A phenylalanine stands exposed on a helix of the target, a tetratricopeptide repeat protein from Streptococcus agalactiae, with other aromatic rings and several acidic side chains around it. An 85-residue minibinder is modelled against this surface. Every structure and binding outcome described here is computed rather than measured.

Target sequence: EKGKLIKKKILENNTDIIPKIIEKSPQNLILTSNYNRVNIDKIKNIKNFDKGFELGFPLFEKGEILRKEGEITSAIELFDKARELGYFVPALYDSYAMAFRKIKNYDDEILILQEGIERFKKSTLSSNINPKTIDRWSTRISRAKDLKCK

Starting binder: MVEALIRFMIGSYYYMKKNPNADLETLQELSFKIQKMYEKVRKKFSKKAIDLIHNAGNALYSGDFEQYKKYLFRFLKEYKKEREQ

The two are predicted to dock like this:
């Protein structure tokens, strides 16, 4: 009886070890689950908000239409292209989060909102930034963590 | 075109003022409309005005009336100054 409980505990710890090893990788490696978006250091026009807006807004707008129609994978692909080109507004991160929640990809929902919080805290345009939006994203992250554990 | 954007931003200000408990989704839709209108006229603004429009849009998106008022009025002042030159 006691040996059976110890074996169960070891198996549970072995499972925990594998995810934790992956989670201890450098932050630039967290983003590699089942789909591939560029690391934040590869985002173009990061110091030129208006250029990023010019290039990314049409893609984001199309992606938002697709998301509302239920074409979630296609929407995420367009959000990825807009993000890579430097599109940087709070709505991008909310739309990502809604898309990831819809397909129950809680890991990427958490990761993308954490990215949004970090980027907006550091941005001169948006680090002045709305603490209301940061608080809302923090609450959504907590909810996603709860959903992931169910 | 530029005037339509400015009228819409001012209208959004009065909407928020009259509706202090406005639904966030509604304010986010107003902010999205500002982005759509701005995209069509973006090249007609100075860098300083562009930054103020973006800051105002982000404040509206977040439902932050005081920050929206601040950036909108700064934008209007900057735009008026530029037209008088």
């Amino acid at each position: 009886e006691k040996g059976k409980l110890i074996k169960k505990k070891i198996l549970e710890n072995n499972t925990d070890i594998i995810p934790k090893i992956i989670e201890k990788s450098p932050q630039n490696l967290i983003l590699t689950s089942n789909y591939n978006r560029v690391n934040i250091d590869k985002i173009k026009n990061i110091k030129n908000f208006d250029k990023g807006f010019e290039l990314g807004f049409p893609l984001f707008e199309k992606g938002e239409i697709l998301r509302k129609e239920g074409e979630i994978t296609s929407a995420i692909e367009l959000f990825d292209k807009a993000r890579e080109l430097g599109y940087f507004v709070p709505a991008l991160y909310d739309s990502y989060a809604m898309a990831f929640r819809k397909i129950k990809n809680y890991d990427d929902e958490i990761l993308i909102l954490q990215e949004g919080i970090e980027r907006f805290k550091k941005s001169t345009l948006s680090s002045n930034i709305n603490p209301k939006t940061i608080d809302r994203w923090s609450t959504r992250i907590s909810r996603a963590k709860d959903l992931k554990c169910k | 075109m530029v005037e339509a954007l400015i009228r819409f931003m001012i209208g959004s200000y009065y909407y928020m003022k009259k509706n202090p408990n406005a639904d966030l989704e509604t304010l986010q839709e107003l902010s999205f409309k500002i982005q759509k209108m701005y995209e069509k006229v973006r090249k007609k603004f100075s860098k300083k005005a562009i930054d103020l429009i973006h800051n105002a849009g982000n404040a509206l998106y977040s439902g932050d009336f005081e920050q929206y008022k601040k950036y909108l009025f700064r934008f209007l002042k900057e735009y008026k100054k530029e037209r008088e030159q």

That phenylalanine is Phe57. Together with the target's Phe53 and Phe60, it faces the binder's second helix, bordered by target Asp50, Glu54 and Glu61. The binder's third helix runs past target Pro90 toward the loop carrying Asn130.

The first variant makes the binder replacement Glu39→Tyr, and computed binding goes up. From the second helix, the glutamate lay against target Phe53 and Phe57. Tyrosine keeps both, reaches target Glu54 and Pro58, and hydrogen-bonds to the Glu54 backbone. A neutral ring probably suits this aromatic, acid-rimmed patch better than a carboxylate. This variant becomes the running best.

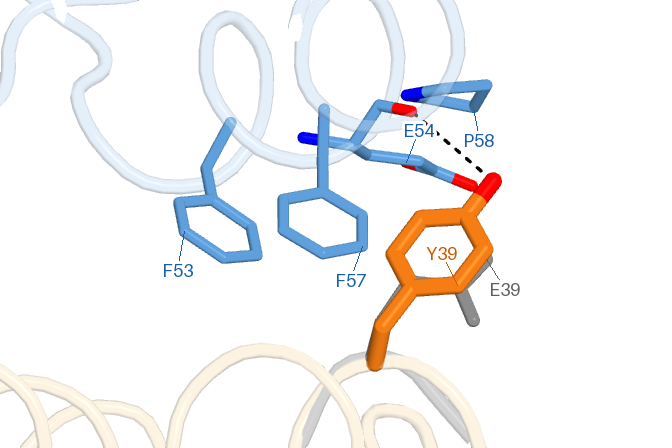
Glu39→Tyr, with the old side chain gray, the new one orange, and target Phe53, Glu54, Phe57 and Pro58 blue. In every panel, a dashed line is a polar contact in that particular model; some don't hold up in repeat predictions, and the text doesn't count them.

With Arg42→His and Asp64→Asn, both in binder loops, computed binding stays about level. Histidine exchanges arginine's salt bridge to target Glu54 for a hydrogen bond to target Asp50, while position 64 loses its hydrogen bond to target Asn130. Neither replacement is kept.

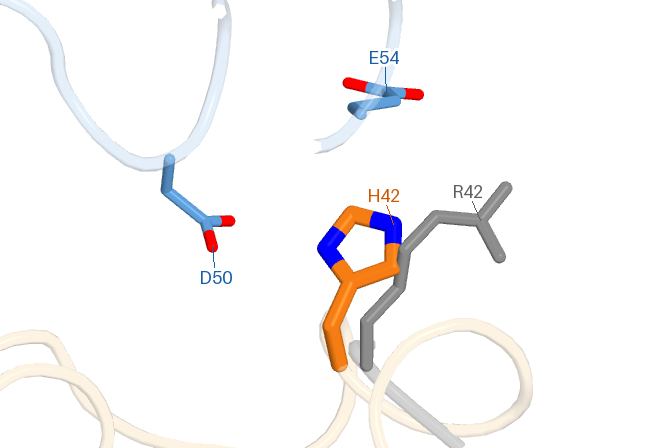
Arg42→His beside target Asp50 and Glu54.

Pairing Arg42→Ala with Ile50→Leu also leaves computed binding much the same. Alanine gives up the bridge to target Glu54, and leucine, on the third helix, only grazes target Asp50. Binder Lys47 gains a salt bridge to that aspartate, which may compensate. The running best stands.

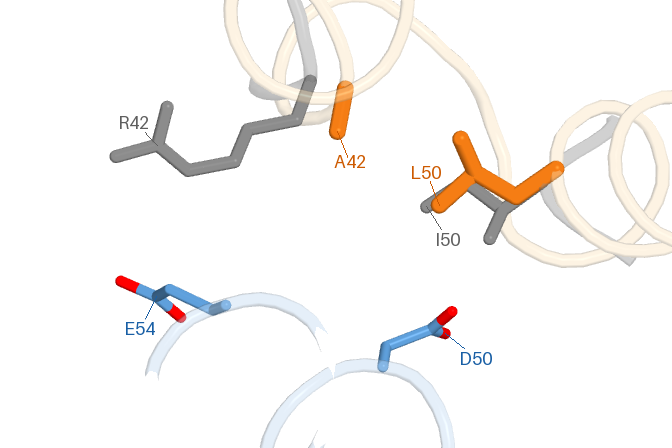
Arg42→Ala and Ile50→Leu with target Asp50 and Glu54.

Gln35→Asp comes with Ile50→Asn, and computed binding goes up. On the second helix, position 35 loses a hydrogen bond to target Tyr87 but now meets Phe57 as well as Phe53. Asparagine hardly reaches target Asp50, where isoleucine had rested. These contacts do not readily explain the gain, and neither replacement can be credited alone. Both are carried forward.

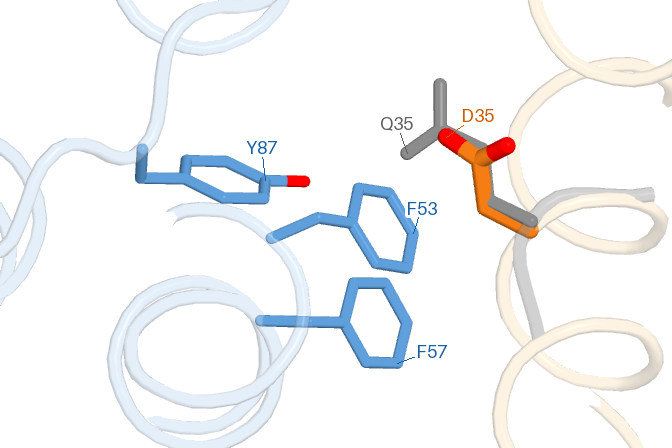
Gln35→Asp among target Phe53, Phe57 and Tyr87.

For Asn50→Thr, Asn58→Leu and Asp64→Asn together, computed binding holds steady. Threonine remains peripheral. Leucine, on the third helix, adds nonpolar contact with target Val89, but hydrogen bonds to the target's Asn128 backbone, Asn130 and Thr133 disappear. Gains and losses may cancel, and the variant is set aside.

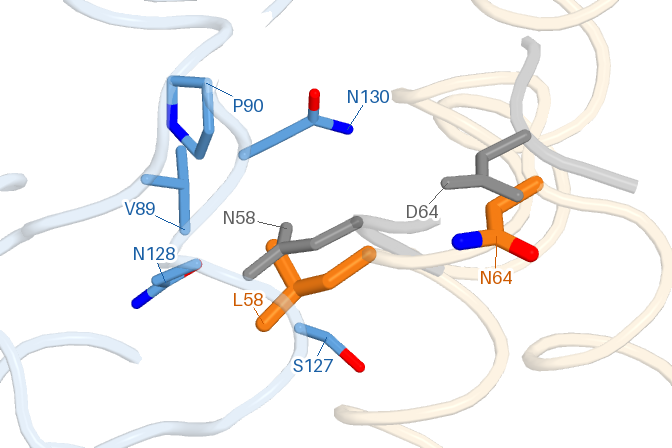
Asn58→Leu and Asp64→Asn near target Val89, Pro90, Asn128 and Asn130.

Lys36→Arg makes no real difference to computed binding. This second-helix position loses its contact with target Phe57 but keeps the salt bridge to target Glu61, which either positive side chain can supply. Lysine stays.

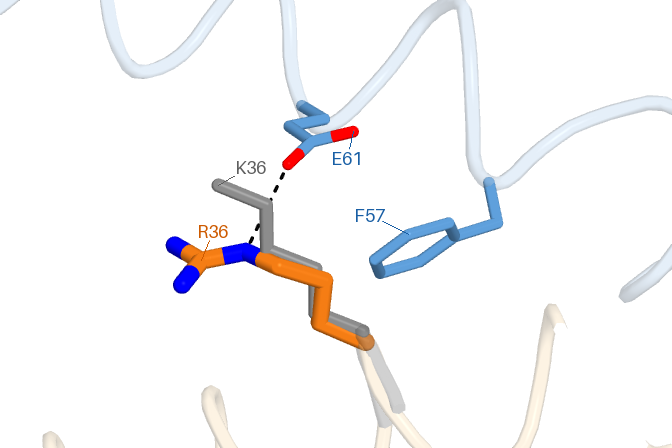
Lys36→Arg facing target Phe57 and Glu61.

After His54→Ile, computed binding is essentially unchanged. Both side chains lean from the third helix onto target Phe49 and Phe53, suggesting that covering these rings does not require an imidazole. Histidine is retained.

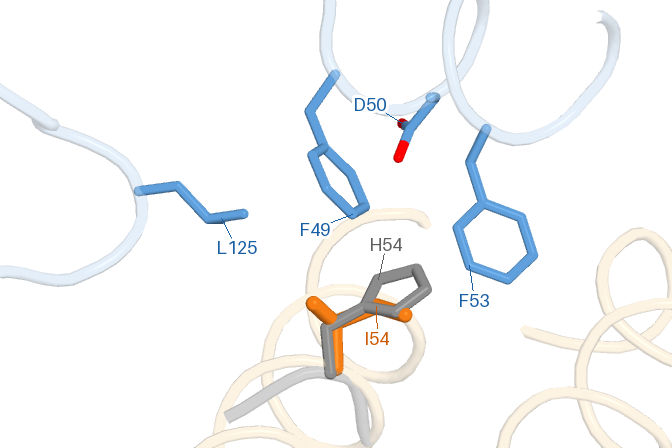
His54→Ile with target Phe49, Asp50, Phe53 and Leu125.

The loop replacement Lys43→Phe leaves computed binding about where it was. The salt bridge to target Glu54 gives way to a glancing contact, while binder Asn50 gains a hydrogen bond to target Asp50. The bridge appears dispensable, but phenylalanine offers no advantage and is dropped.

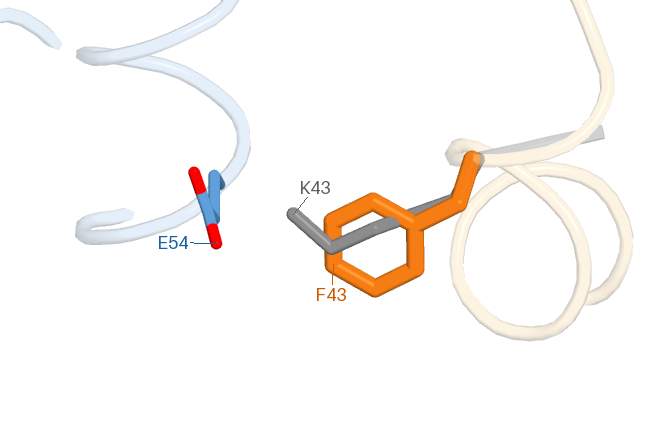
Lys43→Phe next to target Glu54.

When Lys36→Arg is combined with Asp51→Glu, computed binding again stays level. Arginine keeps the bridge to target Glu61. On the third helix, Asp51 had placed a negative charge near target Asp50, whereas glutamate makes no lasting contact. Easing that apparent repulsion brings no evident benefit, and neither replacement is adopted.

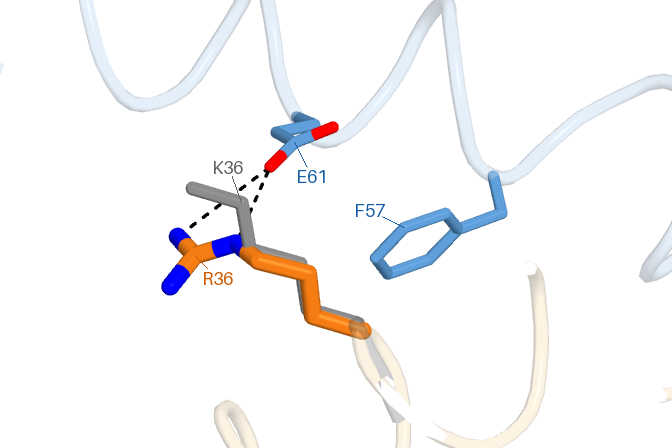
Lys36→Arg in this variant, with target Phe57 and Glu61.

The next variant carries Asn55→Lys, Ser62→Asp and Asp64→Asn, and computed binding goes up. The binder shifts on the target. Lys55 lies along target Leu125 and Ile129, in a loop that asparagine only skimmed. Asp62 keeps serine's hydrogen bond to target Thr133 and adds bonds to the backbone of Lys132 and Thr133, while Asn64 gives up the bond to target Asn130.

Target Lys132 and Thr133 sit in the first turn of a helix, where free backbone NH groups welcome a carboxylate. Such capping is a plausible contributor, although the replacements are not tested separately here. All three enter the running best.

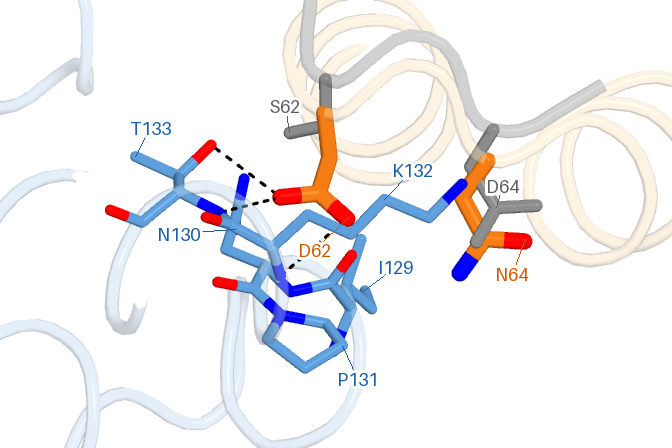
Ser62→Asp and Asp64→Asn beside the target stretch from Ile129 to Thr133.

Asn58→Ile produces little change in computed binding. Isoleucine stays against target Pro90 and also meets Ser126, Ile129 and Asn130, but the backbone hydrogen bonds involving target Leu125 and Asn130 are lost. As with leucine earlier, added packing may offset lost polar contacts. Asparagine remains.

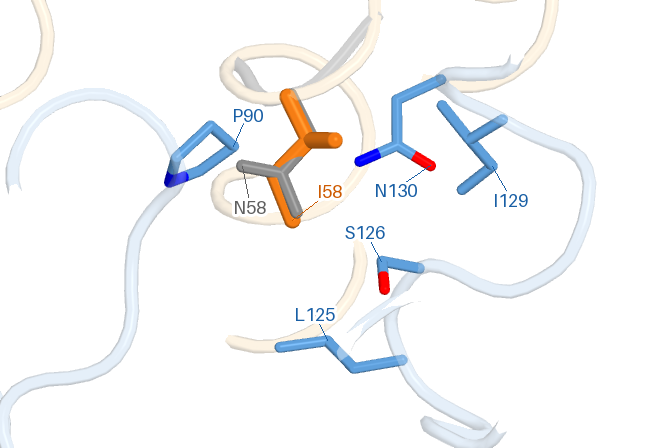
Asn58→Ile amid target Pro90, Leu125, Ser126, Ile129 and Asn130.

With Phe32→Asp, Lys47→Glu and Gln67→Lys, computed binding goes down sharply. Phe32, on the second helix, had covered target Phe57, Phe60 and Glu61, and aspartate abandons them. Glu47 loses lysine's bridge to target Asp50, the binder moves, and its bridges to target Glu54 break. A new hydrogen bond from Lys67, on the fourth helix, to the target's Asn128 backbone does not make up for this. Losing the ring and adding negative charge near an acidic surface are both likely causes. The variant is discarded.

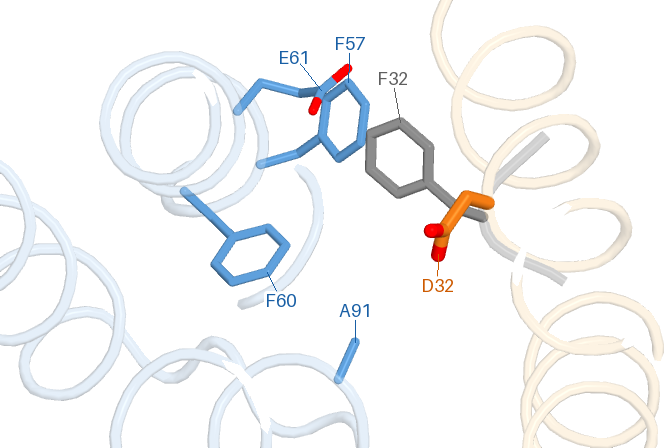
Phe32→Asp with target Phe57, Phe60, Glu61 and Ala91.

Tyr39→Leu alone sends computed binding far down. Leucine still touches target Phe53, Glu54 and Phe57, but misses Pro58 and cannot hydrogen-bond to the Glu54 backbone. The salt bridges from binder Lys43 and Lys47 also vanish. Hydrophobicity by itself seems insufficient here, and tyrosine, with its longer reach and hydroxyl, is kept.

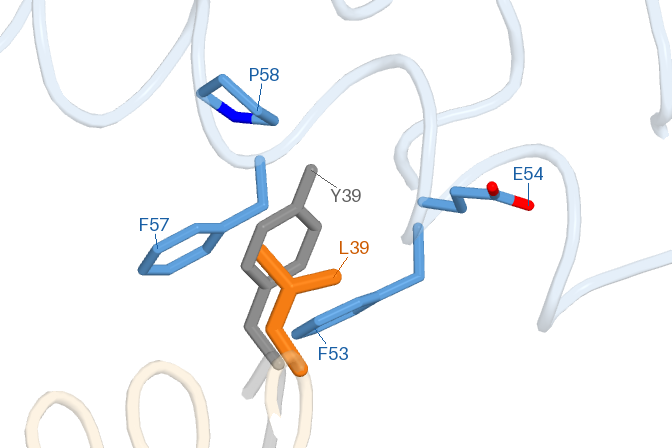
Tyr39→Leu against target Phe53, Glu54, Phe57 and Pro58.

A variant combining Gln28→Asn, Asp35→Glu and Gly63→Ser sees computed binding go down. Position 28 loses faint contacts with target Asp94 and Arg136. Glu35 stays on target Phe53 and gains a hydrogen bond to Tyr87, and Ser63 preserves glycine's backbone bond to target Lys132. Binder Asn50 loses its bond to target Asp50, but the contacts offer no clear culprit. None of these replacements is kept.

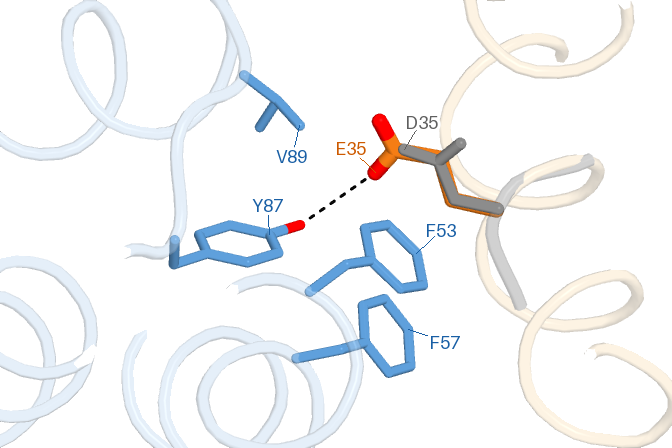
Asp35→Glu near target Phe53, Phe57, Tyr87 and Val89.

Following Tyr61→Ser, computed binding goes down steeply. The third-helix tyrosine had spread over target Pro90, Ala91 and Asp94, hydrogen-bonding to the aspartate. Serine merely brushes target Arg136, and the binder settles differently. It retains a hydroxyl, but presumably lacks the length to deliver it and the ring to cover this surface. Tyrosine stays.

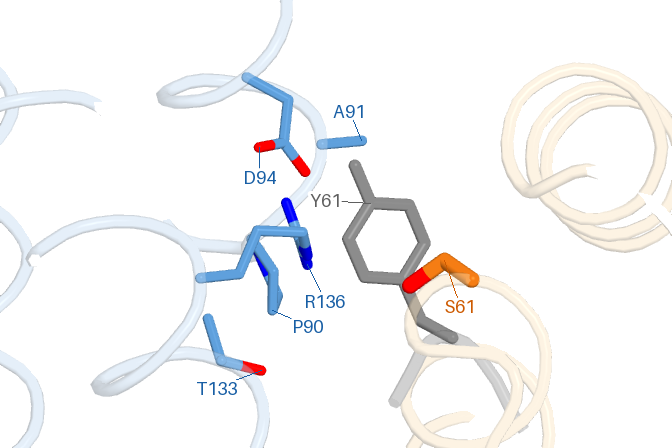
Tyr61→Ser with target Pro90, Ala91, Asp94, Thr133 and Arg136.

Asp62→Glu brings computed binding down. Glutamate contacts target Ile129 and Asn130, forming hydrogen bonds with the latter, but loses those to Lys132 and Thr133. Since the charge is unchanged, the extra methylene probably misplaces the carboxylate for capping the target helix. Aspartate is retained.

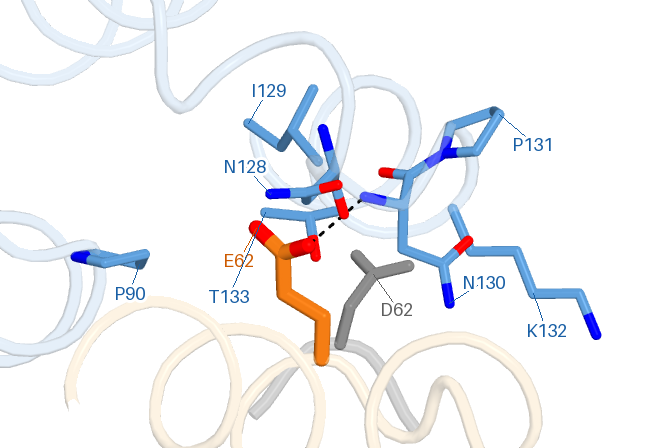
Asp62→Glu beside target Pro90 and the stretch from Asn128 to Thr133.

The best design overall carries Gln35→Asp, Glu39→Tyr, Ile50→Asn, Asn55→Lys, Ser62→Asp and Asp64→Asn. Its computed binding is far above that of the starting binder, and its interface is predicted with confidence.

Final binder: MVEALIRFMIGSYYYMKKNPNADLETLQELSFKIDKMYYKVRKKFSKKANDLIHKAGNALYDGNFEQYKKYLFRFLKEYKKEREQ

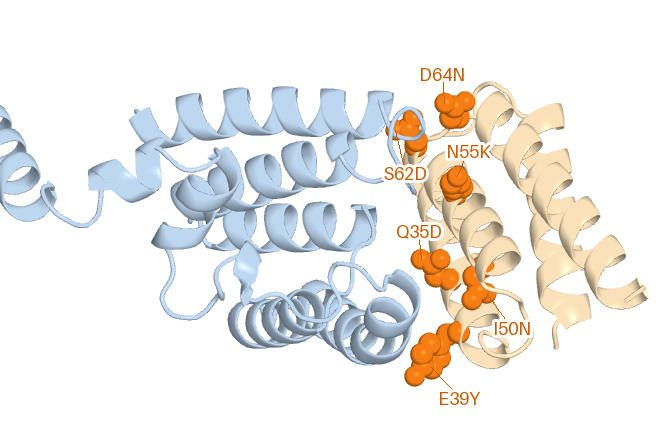
The whole final complex, with the target pale blue, the binder pale orange, and side chains that differ from the start as orange spheres.

Against this target, the predictions favor aromatic side chains on both contacting helices. Binder position 39 calls for tyrosine, spanning target Phe53, Phe57 and Pro58 while bonding to the Glu54 backbone. Position 61 calls for tyrosine over target Pro90, Ala91 and Asp94. Phenylalanine at 32 probably belongs with them, though it is replaced only alongside other changes. At 62, the predictions prefer a short aspartate against target Lys132 and Thr133, accompanied in the best design by Lys55 along the neighboring target loop.

Binder positions 36, 42, 43, 54 and 58 tolerate the replacements tried, and single salt bridges to target Glu54 appear expendable. The predictions argue against shrinking either tyrosine, lengthening Asp62, or trading Phe32 and Lys47 together for acids beside the target's already acidic helix.